Scientist: The target is a STAS domain-containing protein from Streptomyces: MGTRIALSPGGRAATLTVDSDIDDRARPGIESAAARLPFTVRYLTLDLARVDFVDSSLLHVLRTVDLSVSGRGGLLRVRGLRPQPSRLLTLAADLWPEARWQAYAATAGSN

The starting nanobody, numbered sequentially along its chain, is: QVQLQESGGGLVQSGGSLRLSCAASRNINIFSSVGWYRQAPGNQRELVASIRMSGRANYVDSVKGRFTISRDIAENTVYLQMNSLNPEDTAVYYCKGELDLFDDKRNYWGKGTQVTVSS

The two are predicted to dock like this:
Amino acid sequence: MGTRIALSPGGRAATLTVDSDIDDRARPGIESAAARLPFTVRYLTLDLARVDFVDSSLLHVLRTVDLSVSGRGGLLRVRGLRPQPSRLLTLAADLWPEARWQAYAATAGSN
Amino acid sequence: QVQLQESGGGLVQSGGSLRLSCAASRNINIFSSVGWYRQAPGNQRELVASIRMSGRANYVDSVKGRFTISRDIAENTVYLQMNSLNPEDTAVYYCKGELDLFDDKRNYWGKGTQVTVSS
């Protein structure tokens, strides 16, 4: 509940849809869902269009999932960033300008 | 970049109540946890209560049942409701925000607010 996976017919792309707040309680389920993705998945979209509230758990989720996908030579994209999650990523980009937080906020915030 | 400011301290009689506020200048939910610490003259600063942004709270034994920590994300504020105060609660109370992202741990401290409990 709260996290769904959809695979493309060829299994090379996946969408991970989160349908809950992202906090300490939701984090393990999201990371587990990403970990269960077939190794063939090279393109992962994290769909946050239904997520109204996040705390710093989103930063942990993004780092963990991105490391997993990048480690197999793949790409993680974020889609559907609502205002509150977008503001958190902007603050994270200010605090850690060398990390990928700004990239997530820039590509997803207008989707 | 994130600043924390405490308020709500003061002088109160034994048995009284105070409510402390810790206001963050930006998104308080960037912290993994926010805690209240206190320091009496000549003592080390000690944890009183902490809260994770999920709402999960922890308390030291000496304040359980008397103090309640809570948060209001929309107002970027964490509160400490202190009831049944006694003179041993007299201290400067500090708010601490903890950023804990993988290898990067940062602590943000407020300047403190004095709580004095008279007998």

Colleague: The structures and binding outcomes here are computational predictions, and none has been measured.

Scientist: What does F102S in the binder's CDR3 do?

Colleague: It ranks about level with the starting design, our template. The phenylalanine rests against target H60 and R63, whereas serine only grazes them, and binder R56 now sits near the like-charged target R25. Losing the ring costs so little that it seems dispensable here. The template stays.

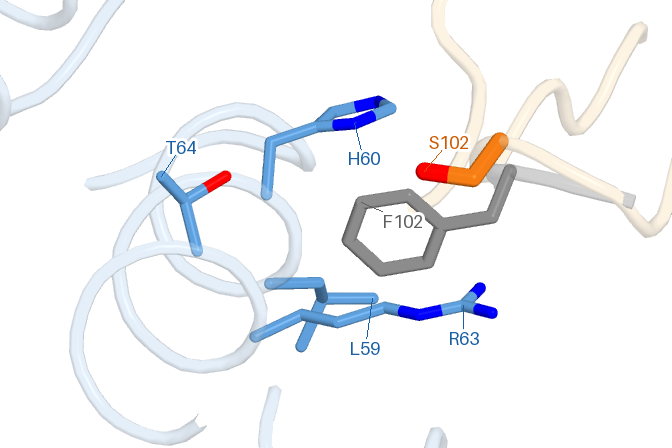
Close-up of F102S near target L59, H60, R63 and T64, with the old side chain gray, the new one orange and target residues blue. Only one of the repeated predictions is pictured each time, with dashes for its possible hydrogen bonds; only those that persist from model to model count as bonds in the text.

Scientist: What about I30M, in CDR1?

Colleague: That is expected to hurt badly. The isoleucine lies against target L88 and L91, a hydrophobic patch on a helix. Methionine is also hydrophobic, but longer and more flexible, and the variant has no reliable predicted placement on the target. Hydrophobicity alone is apparently not enough.

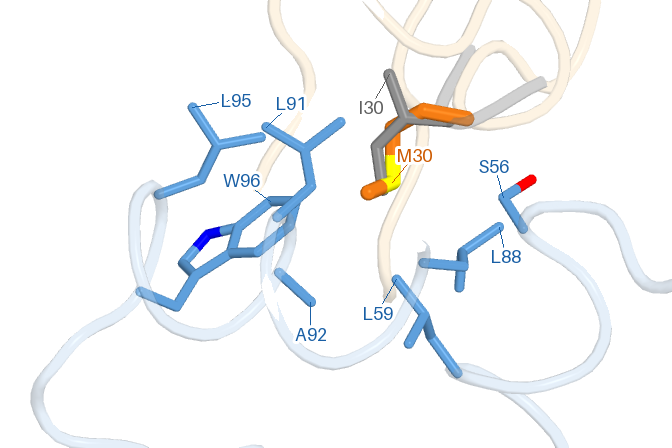
I30M with target L88, L91, A92 and their neighbors.

Scientist: And I30L?

Colleague: It also ranks far lower. Leucine has the same atoms as isoleucine but branches one carbon farther from the backbone. The binding geometry is again too uncertain to describe, though the result suggests that the fit against target L88 and L91 depends on shape.

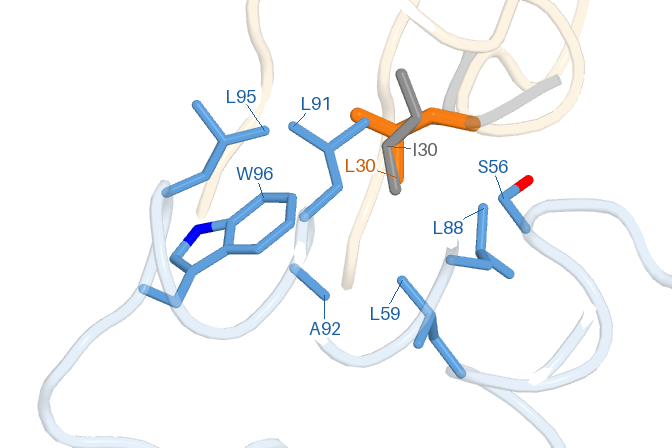
I30L with target L59, L88, L91 and their neighbors.

Scientist: How does N27W fare, in the same loop?

Colleague: It underperforms in silico. The asparagine touches target L91 and hydrogen-bonds to the backbone of target R87. Tryptophan leans on both residues but loses that bond, and binder V2 loses contact with L91. The extra surface probably fails to repay those losses.

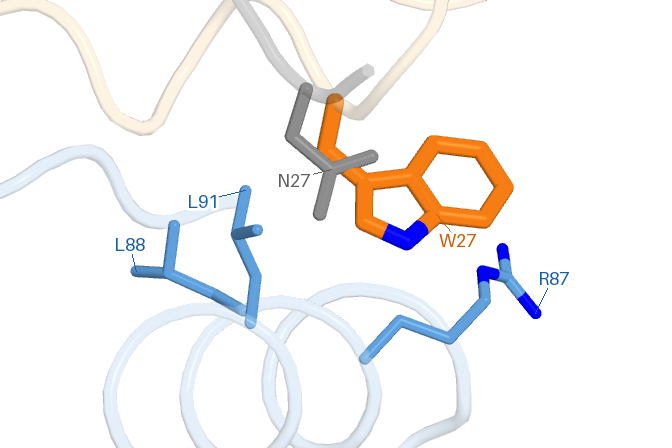
N27W beside target R87, L88 and L91.

Scientist: What happens with F102M in CDR3?

Colleague: The ranking is essentially unchanged. Methionine keeps the contact with target R63 but gives up H60, and the salt bridge from binder R56 to target D24 disappears. As with serine, this position seems tolerant, and we keep the template.

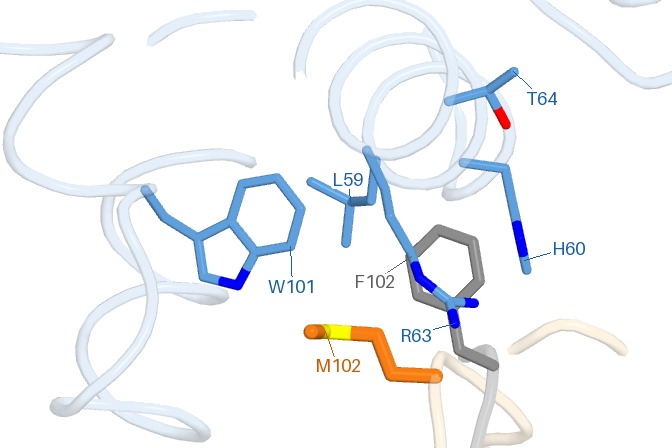
F102M near target H60, R63 and T64.

Scientist: And its neighbor, with L101V?

Colleague: That is expected to make no real difference. Leucine touches target L59, H60, W96 and W101, while the shorter valine reaches only L59 and W96. Binder F102 gains contact with L59, but binder D100 loses its backbone hydrogen bond to H60, and binder N27 leaves target L91. Leucine's full reach seems unnecessary.

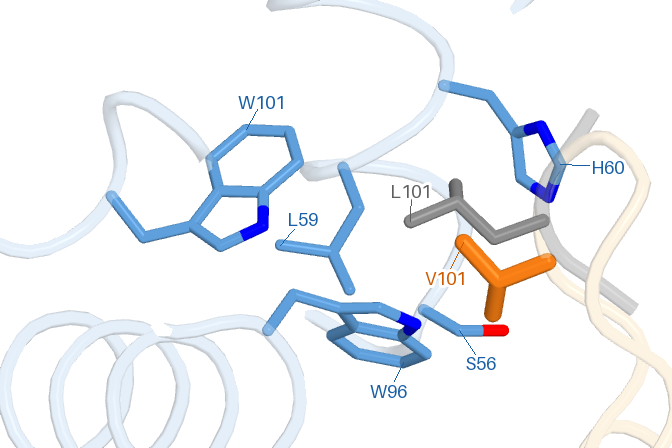
L101V among target L59, H60, W96 and W101.

Scientist: How does I30V in CDR1 compare?

Colleague: This variant ranks lower. Valine keeps isoleucine's branch next to the backbone and still meets target L88 and L91. Since the partners are the same, my inference is that being one carbon smaller leaves it filling the space less well.

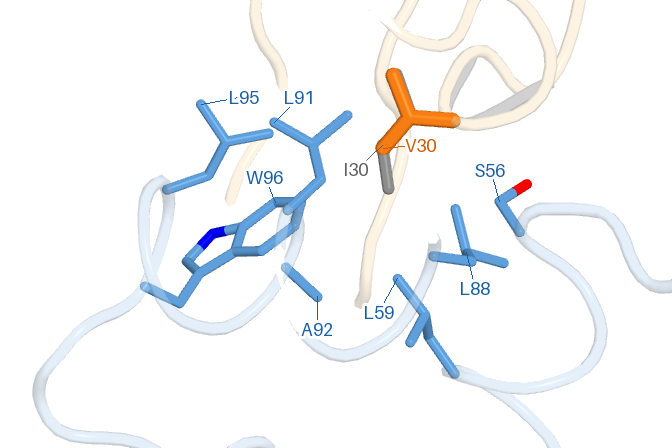
I30V with target L88, L91 and their neighbors.

Scientist: What about F31N, next along the loop?

Colleague: It underperforms by a wide margin in silico, and the complex cannot be modelled with confidence. The phenylalanine only brushes target S56, so direct contacts don't explain this. The ring may support the loop's shape in a way that a small polar side chain cannot.

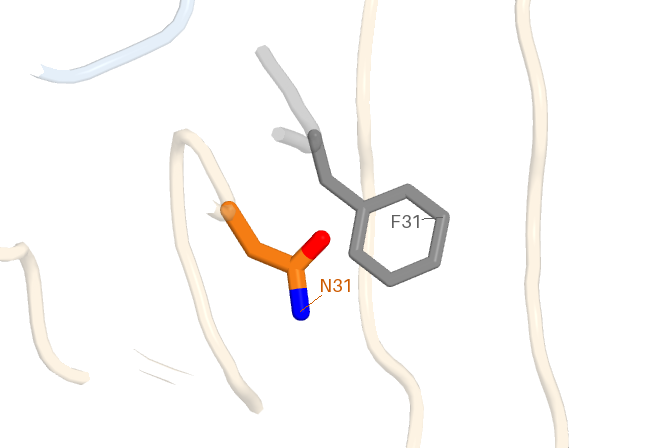
F31N, with no target residue close enough to be drawn.

Scientist: What does L101A do in CDR3?

Colleague: It is expected to help, and this variant becomes the template. Of leucine's target partners, L59, H60, W96 and W101, alanine keeps only W96. Its neighbors gain, however: binder D100 makes a new hydrogen bond to target H60, binder F102 reaches target L67, and binder D103 forms a salt bridge with target R63. Removing bulk may let the loop settle along that helix, with valine not small enough to give the same benefit.

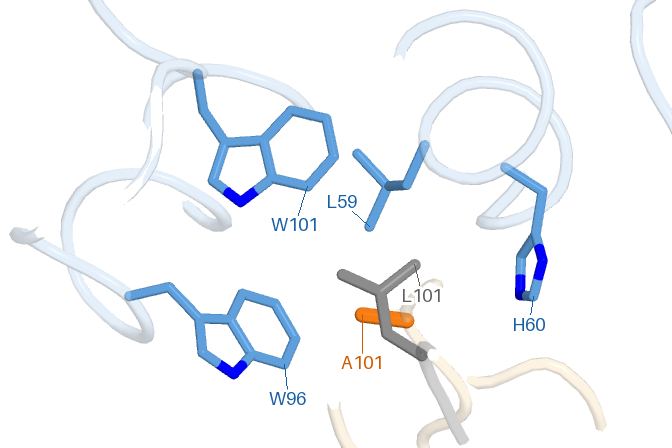
L101A among target L59, H60, W96 and W101.

Scientist: How does I30L do on this template?

Colleague: It ranks lower. Isoleucine here touches target L88, L91 and A92. Leucine keeps the first two, trades A92 for L95 and makes a backbone hydrogen bond to target S56. The complex is interpretable this time, but the new contacts apparently don't make up for isoleucine's shape.

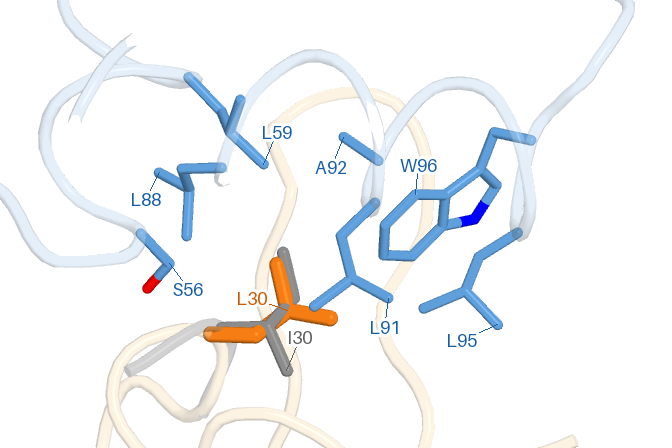
I30L near target S56, L88, L91, A92 and L95.

Scientist: And Y108H, at the end of CDR3?

Colleague: The mutation is expected to hurt. Tyrosine only skims target L95, and histidine has no consistent target partner. Elsewhere, binder I30 gains target L95 and binder F102 gains target W101. But F102 loses target L67, binder A101 loses target W96, and binder D100 loses its backbone bond to target H60. The tyrosine may therefore help position the loop.

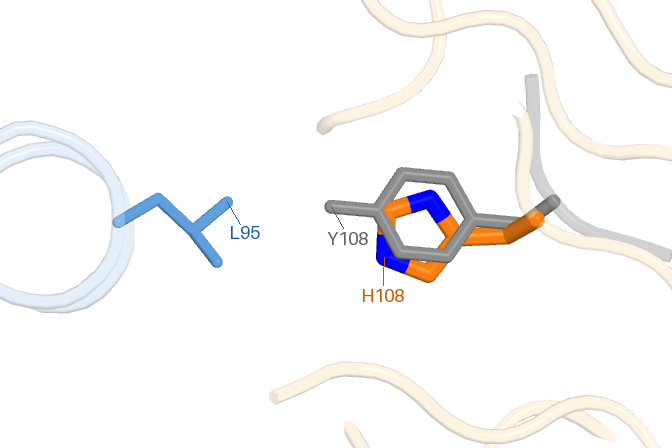
Y108H beside target L95.

Scientist: What is the result for I30W in CDR1?

Colleague: It ranks far below the template, with no trustworthy docked arrangement. Tryptophan's double ring is probably too large for the space that isoleucine occupies against target L88, L91 and A92.

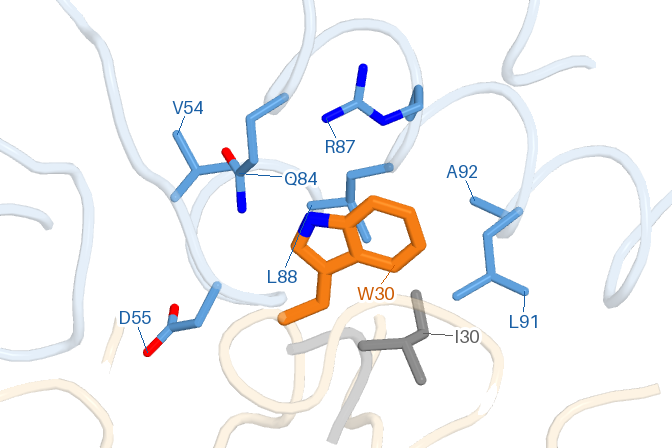
I30W with target V54, R87, L88, L91 and their neighbors.

Scientist: And S32F, also in CDR1?

Colleague: That variant underperforms in silico. Serine and phenylalanine both make only marginal contact with target S56, so the ring adds bulk without finding a partner. The contacts offer no further explanation for the drop.

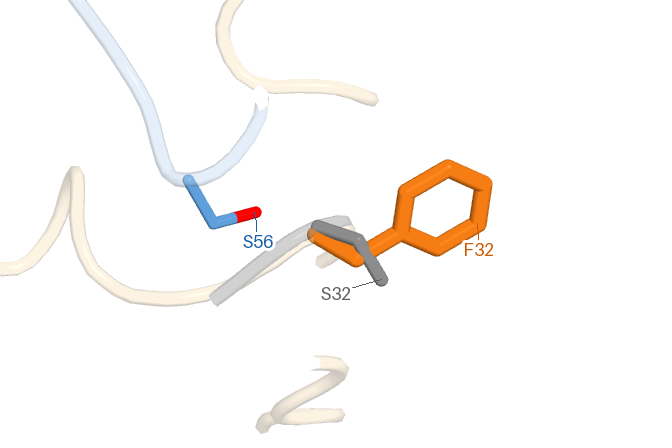
S32F beside target S56.

Scientist: What about L99F in CDR3?

Colleague: It strongly outperforms the template in silico and takes its place. Leucine touches only target W96, whereas phenylalanine spans target S56, L59, W96 and W101. A broad aromatic ring plausibly fills this largely hydrophobic hollow better.

The surroundings shift too. Binder R26 reaches target L95, binder A101 reaches target W101, and the backbone of binder F31 hydrogen-bonds to target S56. The gain comes despite binder I73 leaving target F53, binder N29 losing its bond to the target V54 backbone, and binder D100 losing its backbone bond to target H60.

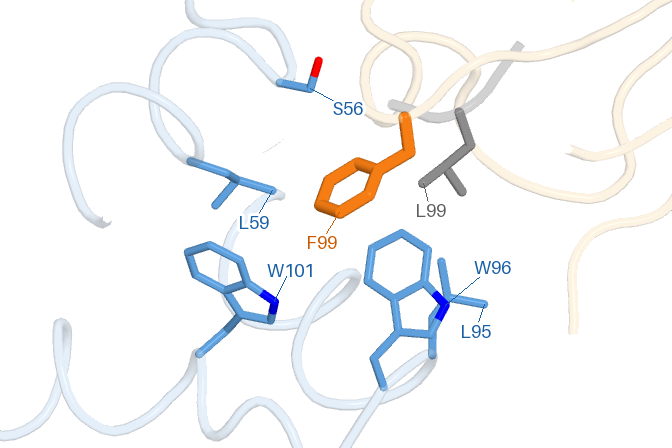
L99F among target S56, L59, L95, W96 and W101.

Scientist: How does Y108E fare in that loop?

Colleague: It is expected to hurt a great deal. In this template the tyrosine both lies against target W96 and hydrogen-bonds to it, while glutamate holds no lasting target contact. Binder N29 regains its bond to target V54, but binder F99 loses target L59, and the new contacts of binder R26 and F31 vanish. A charged, flexible side chain seems a poor substitute for the ring.

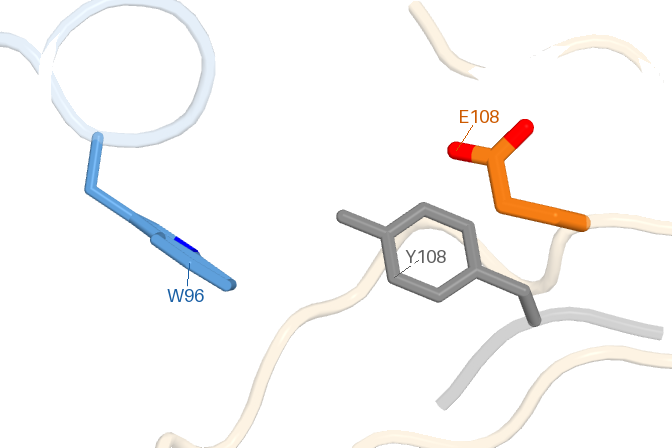
Y108E beside target W96.

Scientist: And N27K in CDR1?

Colleague: It ranks about the same, so the template stands. The asparagine now sits at the fringe, only just reaching target L91, and lysine does likewise. Its positive charge finds no evident partner.

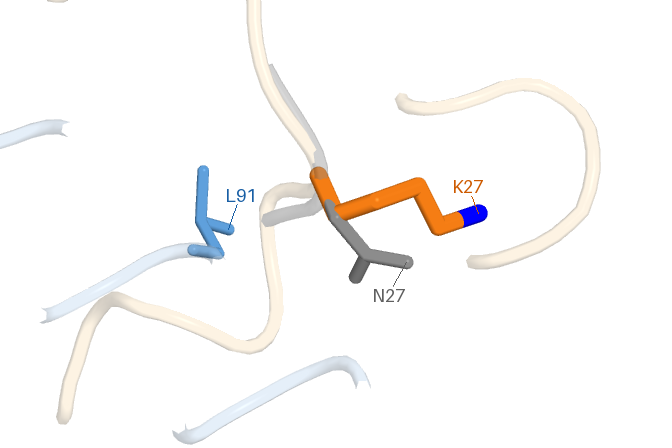
N27K beside target L91.

Scientist: What does Y108V do in CDR3?

Colleague: The variant ranks much lower. Valine loses both the packing and the hydrogen bond with target W96. Binder N29, I30 and I73 pick up target V54, S56 and F53 respectively, but binder F31 and F99 lose their interactions with S56, and binder R26 leaves target L95. Taken with histidine and glutamate, this suggests that the site favors tyrosine's combination of a long aromatic side chain and a hydroxyl.

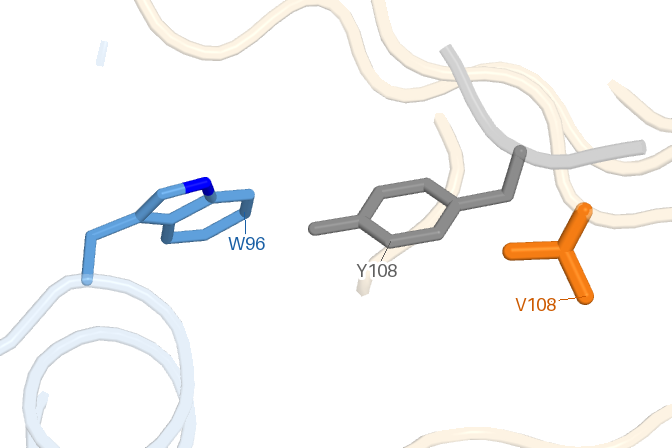
Y108V beside target W96.

Scientist: What about I30Y in CDR1?

Colleague: It underperforms severely in silico, and its position on the target is unresolved. Isoleucine now nestles among target L88, L91, A92 and W96. Tyrosine would bring a bulky ring and a polar hydroxyl into what seems a closely fitted hydrophobic site.

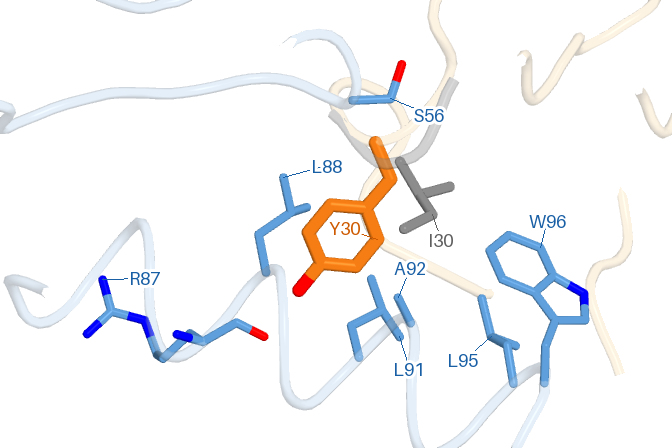
I30Y laid onto the template's pose, near target L88, L91, A92 and W96.

Scientist: And N29R, just before it?

Colleague: This one ranks higher and becomes the template. Arginine keeps asparagine's contact with target D55 and the backbone-to-backbone hydrogen bond with target S56. It also reaches target F53, although binder R26 loses target L95. The longer side chain may help by lying against the F53 ring. Its charge could suit the acidic D55, but no salt bridge is predicted.

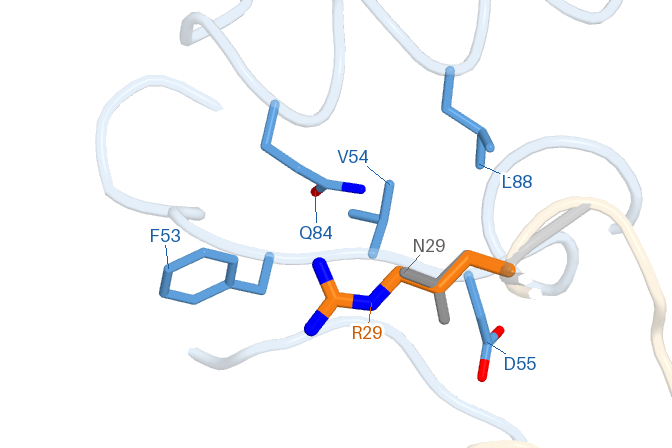
N29R near target F53, V54, D55, Q84 and L88.

Scientist: Which design is best overall?

Colleague: The one carrying L101A, L99F and N29R. It ranks far above the starting design, and its interface is predicted with confidence. Its sequence is: QVQLQESGGGLVQSGGSLRLSCAASRNIRIFSSVGWYRQAPGNQRELVASIRMSGRANYVDSVKGRFTISRDIAENTVYLQMNSLNPEDTAVYYCKGEFDAFDDKRNYWGKGTQVTVSS

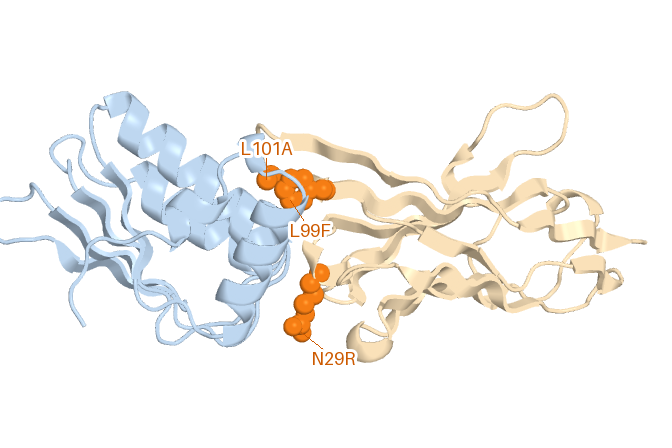
The whole final complex, with the target pale blue, the binder pale orange and the side chains that differ from the start as orange spheres.

Scientist: So what does this target want from a binder?

Colleague: The predictions favor closely fitted hydrophobic side chains around target W96. Isoleucine at binder position 30 suits target L88, L91, A92 and W96, and every replacement tried ranks lower, whether smaller, larger or differently branched. Phenylalanine at binder 99 covers target S56, L59, W96 and W101, while tyrosine at binder 108 offers W96 both a ring and a hydrogen bond. Binder 101 does best as alanine, which probably leaves room for binder D103 to pair with target R63.

Around that core, the predictions favor arginine at binder 29, against target F53 and D55. The final model also has backbone hydrogen bonds from binder 29, 31 and 32 to target S56. Salt bridges link binder R26, R56 and R106 to target D94, D24 and E98 respectively, though no variant tests those arginines directly.

Binder 102 tolerates serine or methionine, and binder 27 tolerates lysine, without any expected gain. The predictions argue against large rings at binder 27 or 32, and against giving up binder I30, Y108 or F31, even though the F31 ring has little direct contact with the target.